A lysine at the end of a helix marks this site on the target, a thermonuclease family protein from Desulfovibrionaceae. The starting antibody Fv meets it with both its heavy-chain and light-chain CDR3 loops.

Target: MDAVVMRIVDGDTIIVDIPDLPPVIGKNIGIRISGCDTPELHDKRPEMRTLAIQAKHFVTTLLQGRKIRLKNIKRGKYFRLIADVEVGESSLSTLLIDKGFARPYSGGKRNW

Starting Fv: VH: QVQLKQSDAELVKPGASVKISCKASGYTFTDYIMHWVKQKPEQGLDWIGYIIPARGSTKYNEKFKDKVTLTADKSSSTASMHLNSLTSEDSAVYFCKRIYAYFDYWGQGTTLTVSS VL: DILMTQSHKFMSTSVGDRVSITCKASQDIRSLLAWYQQKPGRSPKVLIYSASNRQTGVPDRFTGSGSGTDFTLTISNVQSEDLTDYFCQQDVSTHETFGVGTKLELK

Folding the sequences together gives this model.
Amino acid sequence: MDAVVMRIVDGDTIIVDIPDLPPVIGKNIGIRISGCDTPELHDKRPEMRTLAIQAKHFVTTLLQGRKIRLKNIKRGKYFRLIADVEVGESSLSTLLIDKGFARPYSGGKRNW
Amino acid sequence: QVQLKQSDAELVKPGASVKISCKASGYTFTDYIMHWVKQKPEQGLDWIGYIIPARGSTKYNEKFKDKVTLTADKSSSTASMHLNSLTSEDSAVYFCKRIYAYFDYWGQGTTLTVSS
Amino acid sequence: DILMTQSHKFMSTSVGDRVSITCKASQDIRSLLAWYQQKPGRSPKVLIYSASNRQTGVPDRFTGSGSGTDFTLTISNVQSEDLTDYFCQQDVSTHETFGVGTKLELK
């Protein structure tokens, strides 16, 4: 499913438009990037907040205004979707882990 | 603080195998991917591959997949690169490095000389 | 693979001069490019990340610019310690690729 990146919330959460859906359900949709976890922007530890800001910056630079492909889409909390995100032929979760912005994550306890 | 200490220079004969080690300190070894890079004069830097120490999973540059095996020992916080069937083309400086966002830490390098 | 090309292996300059080192990517890498300095016998050191951001501790005389495919590292008021090797790296792929480097030498 193709999507257009509208805004980056943090390193593992983005806002997209999905043109193939009716506007009432296809606009301004939150996507949780499946397979990884980034630090929270409001982490109480300064070094984790810095990493979270840097992760957001990296994703913004990579994705801003680009079309992406969503795969393996699952329903998440609060009208958010959980999906594998591809940019061209690259997996975003793999890239984030590789560059040290994210840790592998498949559910359960988040440990930063 | 963060350090990657690599093993000493090696002088080896063609056809032999060698292990280059990279001991990590000052951070949690299993939290970050370890990369390996080859440097020859005049040819610049070649990325060899990486290992995820938490799982032992690896990715290799196709150029090196039959030459190199990457391993990690969590108990000693040590990543290792095994090179087999050495030739003069393997003579180079080898680096380990850890990426942390826009910052990286490099080992000091290990010089491998393959000489008959 | 993303090919990173530095067209000049060697560049001659004088202390106090301004020099620009170029790097070209084979495809659009946005601004996700790093510049490294490497002194003989030493490991590489990041100077610039995301094309234009100086790493902590890097002097103001180092400036990065460019986006897309064409990037420039500019050294103003060249110092004697700057006469060493510089190379670029793209940050968009897990398969790391580097420029072959540019050696900055005395005229």
């Amino acid at each position: 499913m193709d999507a257009v990146v509208m805004r980056i919330v943090d390193g593992d959460t983005i806002i997209v438009d999905i043109p193939d859906l009716p506007p009432v359900i296809g606009k301004n949709i939150g996507i949780r990037i499946s397979g990884c976890d980034t630090p929270e922007l409001h982490d109480k530890r300064p070094e984790m907040r810095t990493l979270a800001i840097q992760a957001k910056h990296f994703v913004t630079t990579l994705l801003q205004g680009r079309k992406i492909r969503l795969k393996n889409i699952k329903r998440g909390k609060y009208f958010r979707l959980i999906a594998d995100v591809e940019v061209g032929e690259s997996s975003l979760s793999t890239l984030l882990i590789d560059k040290g912005f994210a840790r592998p994550y498949s559910g359960g306890k988040r440990n930063w | 603080q963060v350090q990657l200490k690599q093993s000493d220079a090696e002088l080896v004969k063609p056809g032999a195998s060698v292990k280059i080690s990279c001991k990590a300190s000052g951070y949690t070894f299993t939290d970050y991917i370890m990369h390996w890079v080859k440097q020859k004069p005049e040819q610049g830097l070649d990325w060899i591959g990486y290992i995820i120490p938490a799982r032992g999973s690896t990715k290799y540059n196709e150029k090196f997949k039959d030459k190199v095996t990457l391993t990690a020992d969590k108990s000693s916080s040590t990543a290792s690169m095994h090179l087999n069937s050495l030739t003069s083309e393997d003579s180079a400086v080898y680096f380990c490095k850890r990426i942390y966002a826009y910052f990286d830490y490099w080992g000091q390098g290990t010089t491998l000389t393959v000489s008959s | 693979d993303i090919l990173m090309t530095q067209s000049h292996k060697f560049m001659s300059t004088s202390v106090g001069d301004r020099v620009s080192i170029t790097c070209k990517a084979s495809q659009d890498i946005r601004s996700l490019l790093a510049w490294y300095q490497q002194k003989p016998g030493r490991s590489p050191k990041v100077l610039i990340y995301s094309a234009s951001n100086r790493q902590t501790g890097v002097p103001d005389r180092f400036t990065g610019s460019g986006s897309g495919t064409d990037f420039t590292l500019t050294i103003s008021n060249v110092q004697s310690e700057d006469l060493t090797d510089y190379f670029c790296q793209q940050d968009v792929s897990t398969h790391e690729t580097f420029g072959v480097g540019t050696k900055l030498e005395l005229k």

Every structure here, and every gain, loss or tie, comes from computation rather than measurement. Numbering runs sequentially along each chain. Each candidate is built on and compared with the incumbent, the best design so far.

## Candidate 1

Is there any binding benefit from heavy-chain Asp31Glu/Tyr50Asp?

Prediction: None, it is a major liability. Originally, heavy-chain Asp31 in CDR1 forms a salt bridge with target Arg103, and Tyr50 in CDR2 rests against target Asp98. The mutant yields no reliable pose. Replacing a ring with a carboxylate beside Asp98 may cause repulsion.

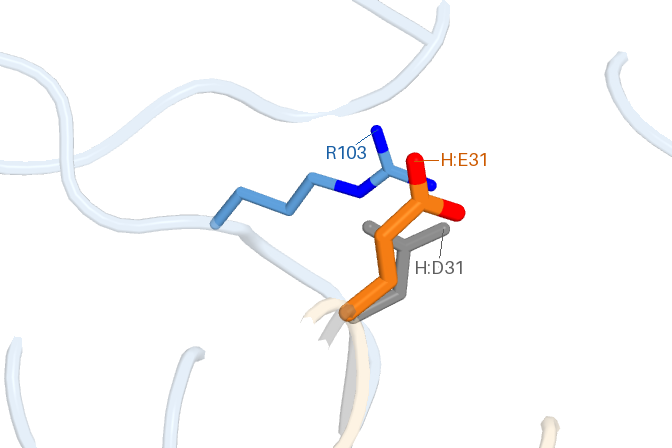
Heavy-chain Asp31Glu near target Arg103, overlaid on the earlier pose, with the old side chain gray, the new orange and target residues blue. Each close-up shows one of several predicted models, with close polar atoms joined by dashes; a bond that most other predictions lack is treated as absent in the text.

## Candidate 2

On a budget reserved for improved binders, does light-chain Asp91Glu/Val92Met qualify?

Prediction: It qualifies, as computed binding rises. Both original CDR3 residues only graze the target. Glu91 now makes a backbone hydrogen bond with target Lys99, and Met92 packs against target Leu62. Longer side chains may fill the gap better, though neither is tested alone. This becomes the incumbent.

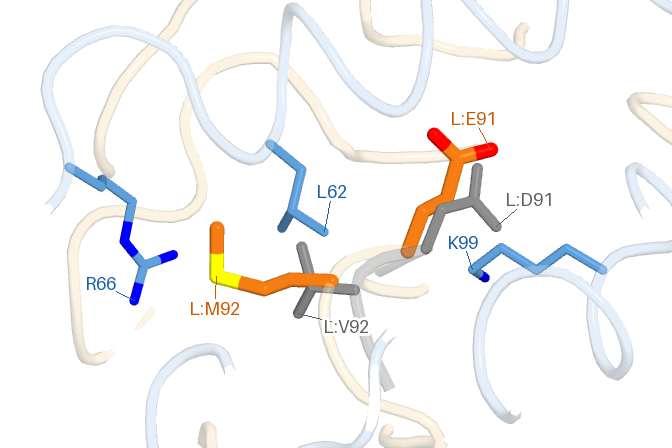
Light-chain Asp91Glu/Val92Met with target Leu62, Arg66 and Lys99.

## Candidate 3

Does heavy-chain Asp31Glu alone improve recognition of the target?

Prediction: No, recognition is about the same, and the incumbent stays. Glutamate keeps the packing and salt bridge with target Arg103, so either acid seems to fit. This points to Tyr50Asp as the likelier problem in candidate 1.

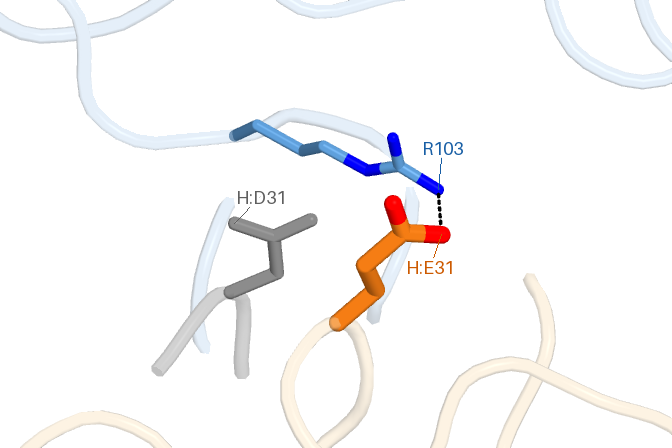
Heavy-chain Asp31Glu beside target Arg103.

## Candidate 4

Does binding gain anything from heavy-chain Asp31Gly/Ala101Thr?

Prediction: No benefit, no harm, and the incumbent stays. The pose shifts. Gly31 trades the salt bridge for a backbone hydrogen bond with target Gln54. In CDR3, Ala101 touches target Gln54 and Phe101 and bonds backbone to backbone with Lys99, whereas Thr101 hydrogen-bonds to target His57. New contacts with target Glu47 and Thr50 may help offset losses along Ile97 to Lys99.

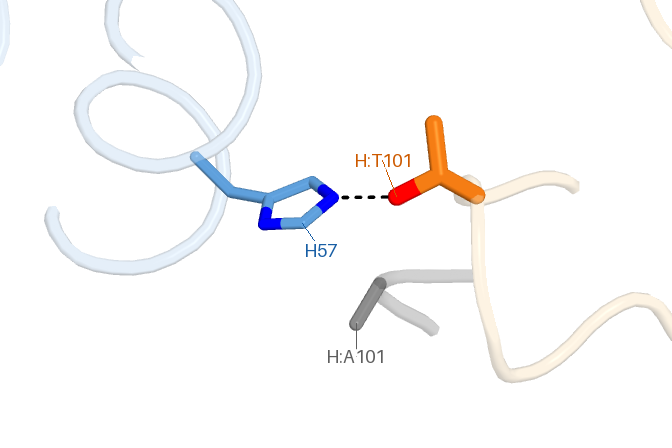
Heavy-chain Ala101Thr near target His57, with the old binder overlaid on the new pose.

## Candidate 5

If only stronger binders earn a place, does light-chain Arg30Gln earn one?

Prediction: No, modelled binding falls sharply. Arg30 in CDR1 hydrogen-bonds to the backbone of target Thr61 and Gln64 and lies against target Arg66. Glutamine keeps only the Thr61 bond. Arginine's reach and multiple hydrogen-bond donors apparently outweigh the nearby like charge.

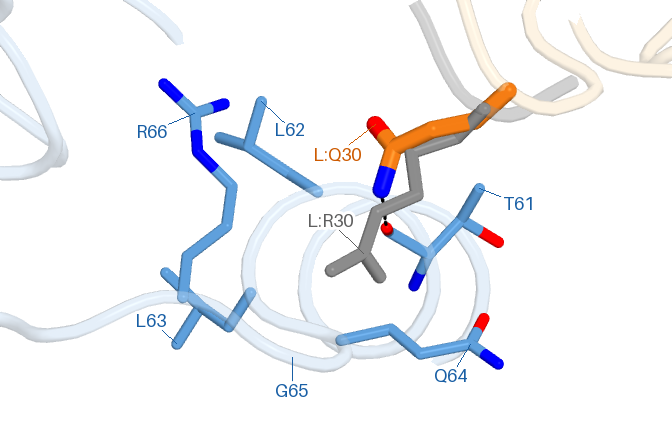
Light-chain Arg30Gln beside the target stretch from Thr61 to Arg66.

## Candidate 6

Is the target recognized better with heavy-chain Asp31Tyr?

Prediction: No, recognition worsens. The Arg103 salt bridge disappears, and the ring settles against target Pro46, Glu47 and Thr50 in a shifted pose. Heavy-chain Ile33 leaves target Ile97 and Asp98, and heavy-chain Ile99 leaves target Lys99. The new packing seems a poor exchange.

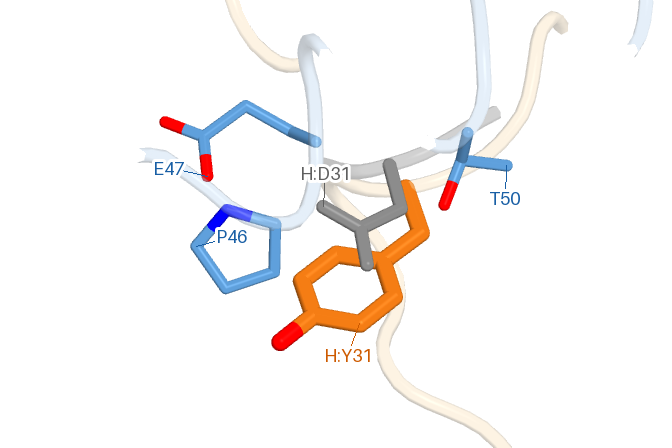
Heavy-chain Asp31Tyr near target Pro46, Glu47 and Thr50, with the old binder overlaid on the new pose.

## Candidate 7

Is there a binding advantage to heavy-chain Tyr102Gly with light-chain Glu91Gly?

Prediction: None, the pair is a severe liability. Heavy-chain Tyr102 in CDR3 lies against target Gln54 and Phe101, while glycine holds no lasting contact. Light-chain Gly91 loses the backbone bond with target Lys99. Lost packing and more flexible loops could both contribute.

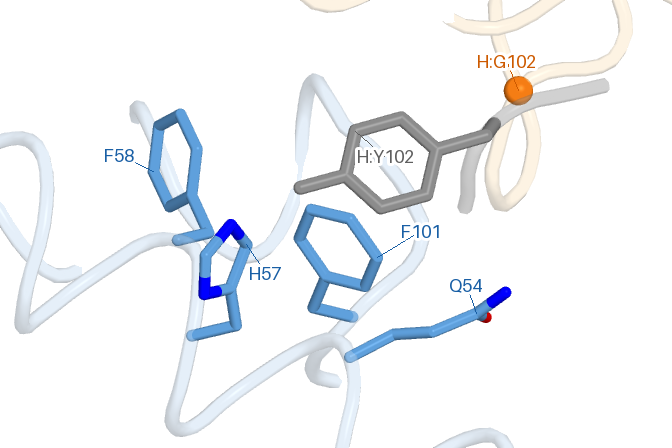
Heavy-chain Tyr102Gly with target Gln54, His57, Phe58 and Phe101.

## Candidate 8

With room only for gains in binding, does heavy-chain Asp31Leu/Tyr102Leu make the cut?

Prediction: It does not, as expected binding drops. The pose shifts, and Leu31 meets target Glu47 and Met48 instead of Arg103. Leu102 keeps target Gln54 but loses Phe101. These greasy replacements give up both a charge pair and an aromatic contact, and either loss may matter.

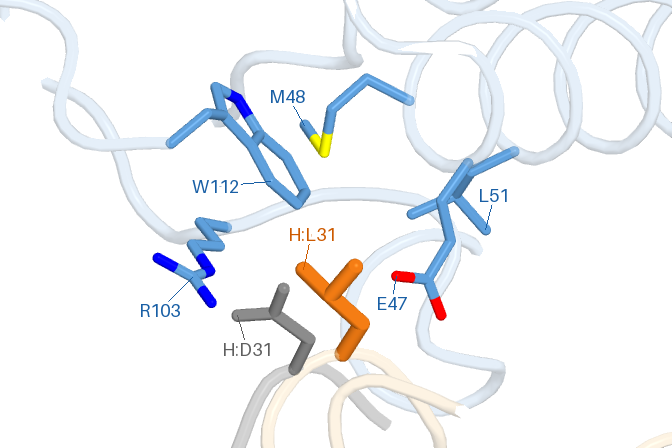
Heavy-chain Asp31Leu with target Glu47, Met48, Leu51, Arg103 and Trp112, the old binder overlaid on the new pose.

## Candidate 9

Does heavy-chain Ile99Gln with light-chain Met92Arg confer better recognition?

Prediction: No, recognition is far worse. In the incumbent, heavy-chain Ile99 in CDR3 presses against target Lys99, and light-chain Met92 against target Leu62. The mutant has no dependable pose, so one can only suspect that polar groups suit one or both spots poorly.

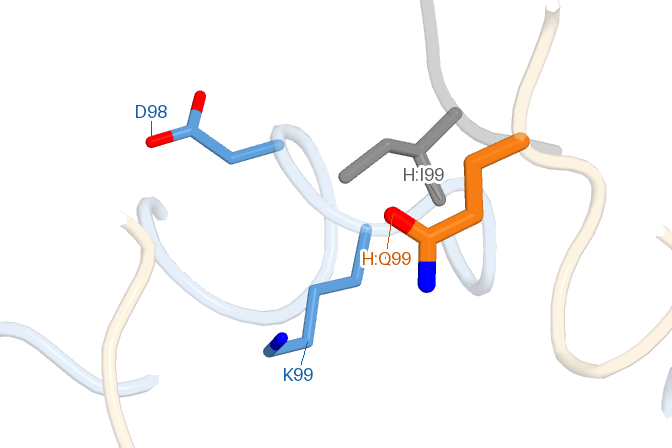
Heavy-chain Ile99Gln near target Asp98 and Lys99.

## Candidate 10

Does binding benefit from light-chain Ser93Glu?

Prediction: It neither gains nor suffers, and the incumbent stays. Ser93 in CDR3 only brushes target Leu95. Glutamate brushes Leu95 and Lys99 but forms no salt bridge, which may be why its charge adds nothing.

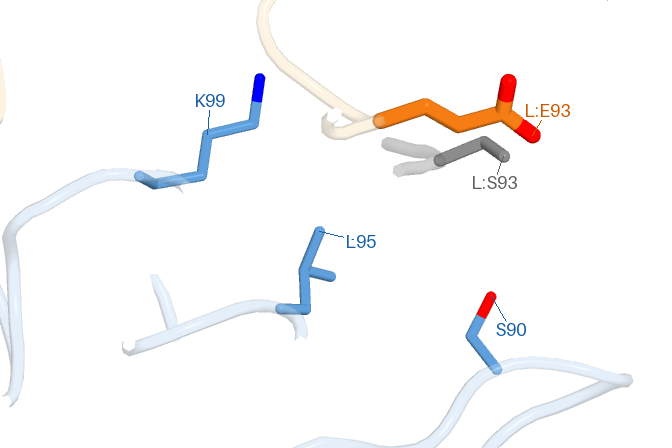
Light-chain Ser93Glu with target Ser90, Leu95 and Lys99.

## Candidate 11

If the budget covers only improvements, does light-chain Ser31Thr/Ser93Thr qualify?

Prediction: It does, as modelled binding goes up. Light-chain position 31 in CDR1 just skims target Thr61 before and after, while Thr93 gains a backbone hydrogen bond with target Lys99. Heavy-chain Tyr102 adds packing on target Phe58, though light-chain Arg30 loses its Gln64 bond. Branched threonines may steady the loops, but credit belongs to the pair, which joins the incumbent.

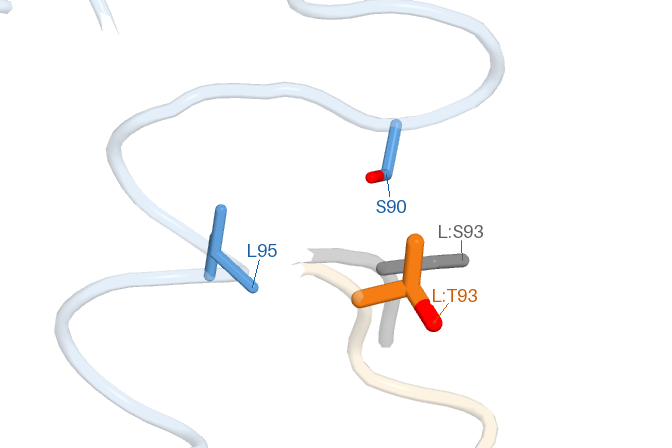
Light-chain Ser93Thr near target Ser90 and Leu95.

## Candidate 12

Does recognition improve with heavy-chain Arg55Lys/Tyr102Arg?

Prediction: No, it is essentially unchanged, and the incumbent stays. Lys55 in CDR2 loses arginine's faint contact with target Pro104. Tyr102 packs against target Gln54, Phe58 and Phe101 and hydrogen-bonds to His57 and the Phe58 backbone, whereas Arg102 scarcely reaches Gln54. Contacts also rearrange around target Asp98, but they do not explain why so large a loss is tolerated.

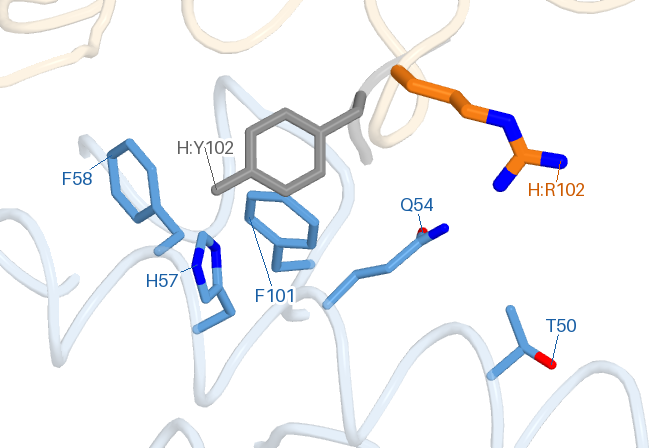
Heavy-chain Tyr102Arg with target Thr50, Gln54, His57, Phe58 and Phe101.

## Candidate 13

Is any binding benefit offered by light-chain Asp28Trp?

Prediction: None, it does heavy damage. Asp28 in CDR1 forms a salt bridge with target Arg66, and tryptophan finds no stable contact. Hydrogen bonds from heavy-chain Tyr50 to target Asp98 and light-chain Thr93 to target Lys99 also vanish. The acid plausibly eases the closeness of Arg66 to light-chain Arg30.

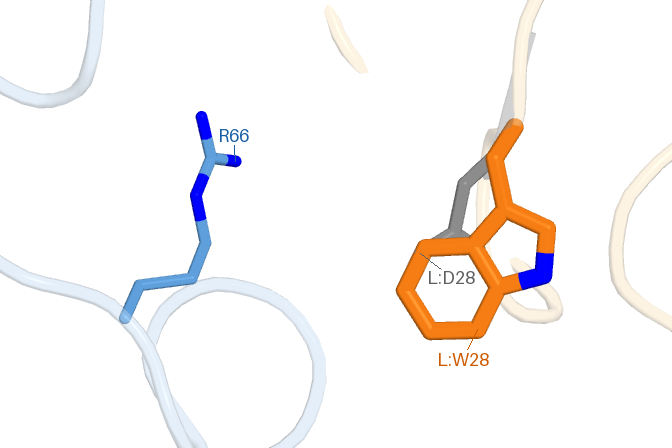
Light-chain Asp28Trp beside target Arg66.

## Candidate 14

When only tighter binders are worth making, is heavy-chain Asp31Asn one of them?

Prediction: No, computed binding declines. Asparagine resembles aspartate in size but is neutral, and the salt bridge with target Arg103 dwindles to a glancing contact. Together with the tolerated glutamate, this suggests that charge is what counts in this pose.

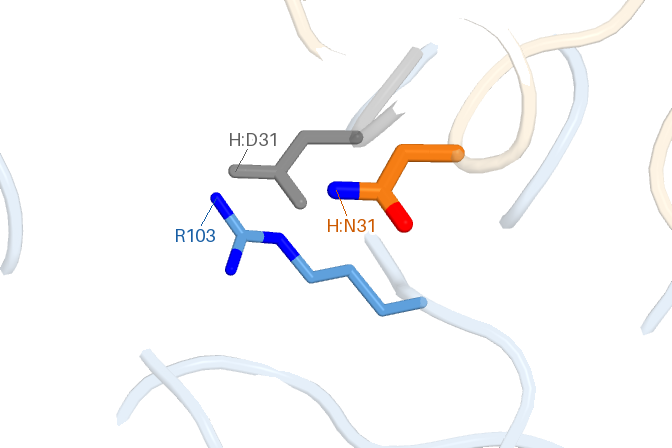
Heavy-chain Asp31Asn beside target Arg103.

## Candidate 15

Does heavy-chain Tyr102Val with light-chain Ser50Gln sharpen recognition?

Prediction: No, recognition weakens. Of the tyrosine's contacts, valine keeps only target Gln54. In light-chain CDR2, Gln50 turns serine's slight contact with target His57 into a hydrogen bond, while light-chain Thr93 loses its bond with target Lys99. Losing the ring may contribute, but candidate 12 cautions against blaming that alone.

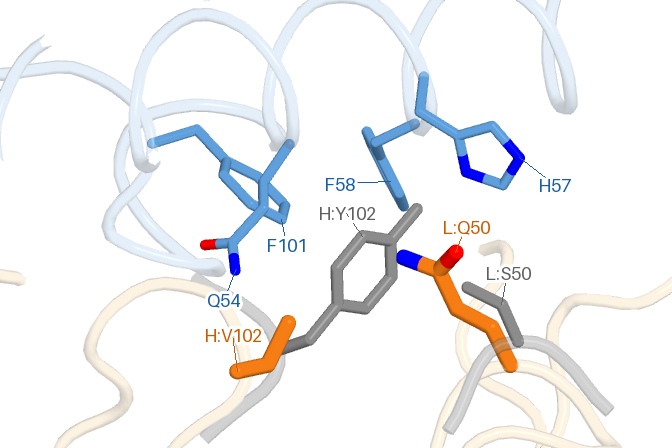
Heavy-chain Tyr102Val and light-chain Ser50Gln with target Gln54, His57, Phe58 and Phe101.

## Candidate 16

Is there a benefit to binding from heavy-chain Ile52Leu?

Prediction: Yes, binding is expected to benefit. Ile52 in CDR2 makes no lasting contact, whereas leucine packs against target Ile97 and Pro104. Heavy-chain Ala54 also reaches Pro104 and heavy-chain Tyr32 meets target Gly100, although heavy-chain Tyr50 lets go of target Asp98. Branching farther from the backbone seems to suit this nonpolar patch. This becomes the incumbent.

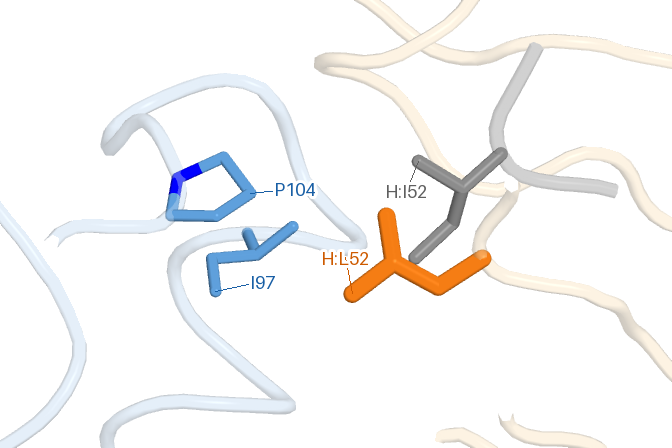
Heavy-chain Ile52Leu with target Ile97 and Pro104.

## What the target favors

Candidate 16 is the best overall, carrying heavy-chain Ile52Leu and light-chain Ser31Thr/Asp91Glu/Val92Met/Ser93Thr. It is predicted to bind far better than the starting Fv, with a confidently modelled interface.

Final Fv: VH: QVQLKQSDAELVKPGASVKISCKASGYTFTDYIMHWVKQKPEQGLDWIGYILPARGSTKYNEKFKDKVTLTADKSSSTASMHLNSLTSEDSAVYFCKRIYAYFDYWGQGTTLTVSS VL: DILMTQSHKFMSTSVGDRVSITCKASQDIRTLLAWYQQKPGRSPKVLIYSASNRQTGVPDRFTGSGSGTDFTLTISNVQSEDLTDYFCQQEMTTHETFGVGTKLELK

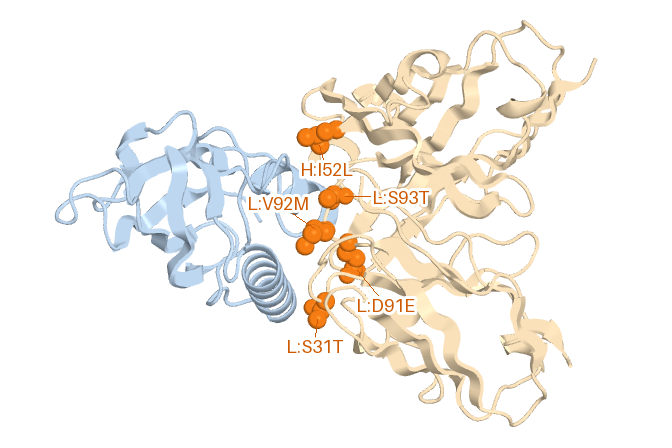
The final complex, with the target pale blue, the binder pale orange and side chains that differ from the start as orange spheres.

The predictions favor a hold centered on target Asp98 and Lys99. Heavy-chain His35 hydrogen-bonds to Asp98, while heavy-chain Ala101 and light-chain Glu91 make backbone bonds with Lys99. Nonpolar side chains surround this center: heavy-chain Ile33 and Leu52 on target Ile97, heavy-chain Ile99 on target Lys99, and light-chain Leu32 and Met92 on target Leu62. Threonines at light-chain 31 and 93 are favored together. Tyrosine is the safer choice at heavy-chain 102, although arginine ties in one pairing.

At the edges, the predictions favor an acid at heavy-chain 31 for target Arg103, aspartate at light-chain 28 for target Arg66, and arginine at light-chain 30 for the target backbone at Thr61 and Gln64. They argue against neutralizing these positions, the one tolerated case being heavy-chain Asp31Gly/Ala101Thr in a different pose. On the weaker evidence of paired mutations, they also discourage an acid at heavy-chain 50, glycines at heavy-chain 102 and light-chain 91, and polar replacements at heavy-chain 99 and light-chain 92.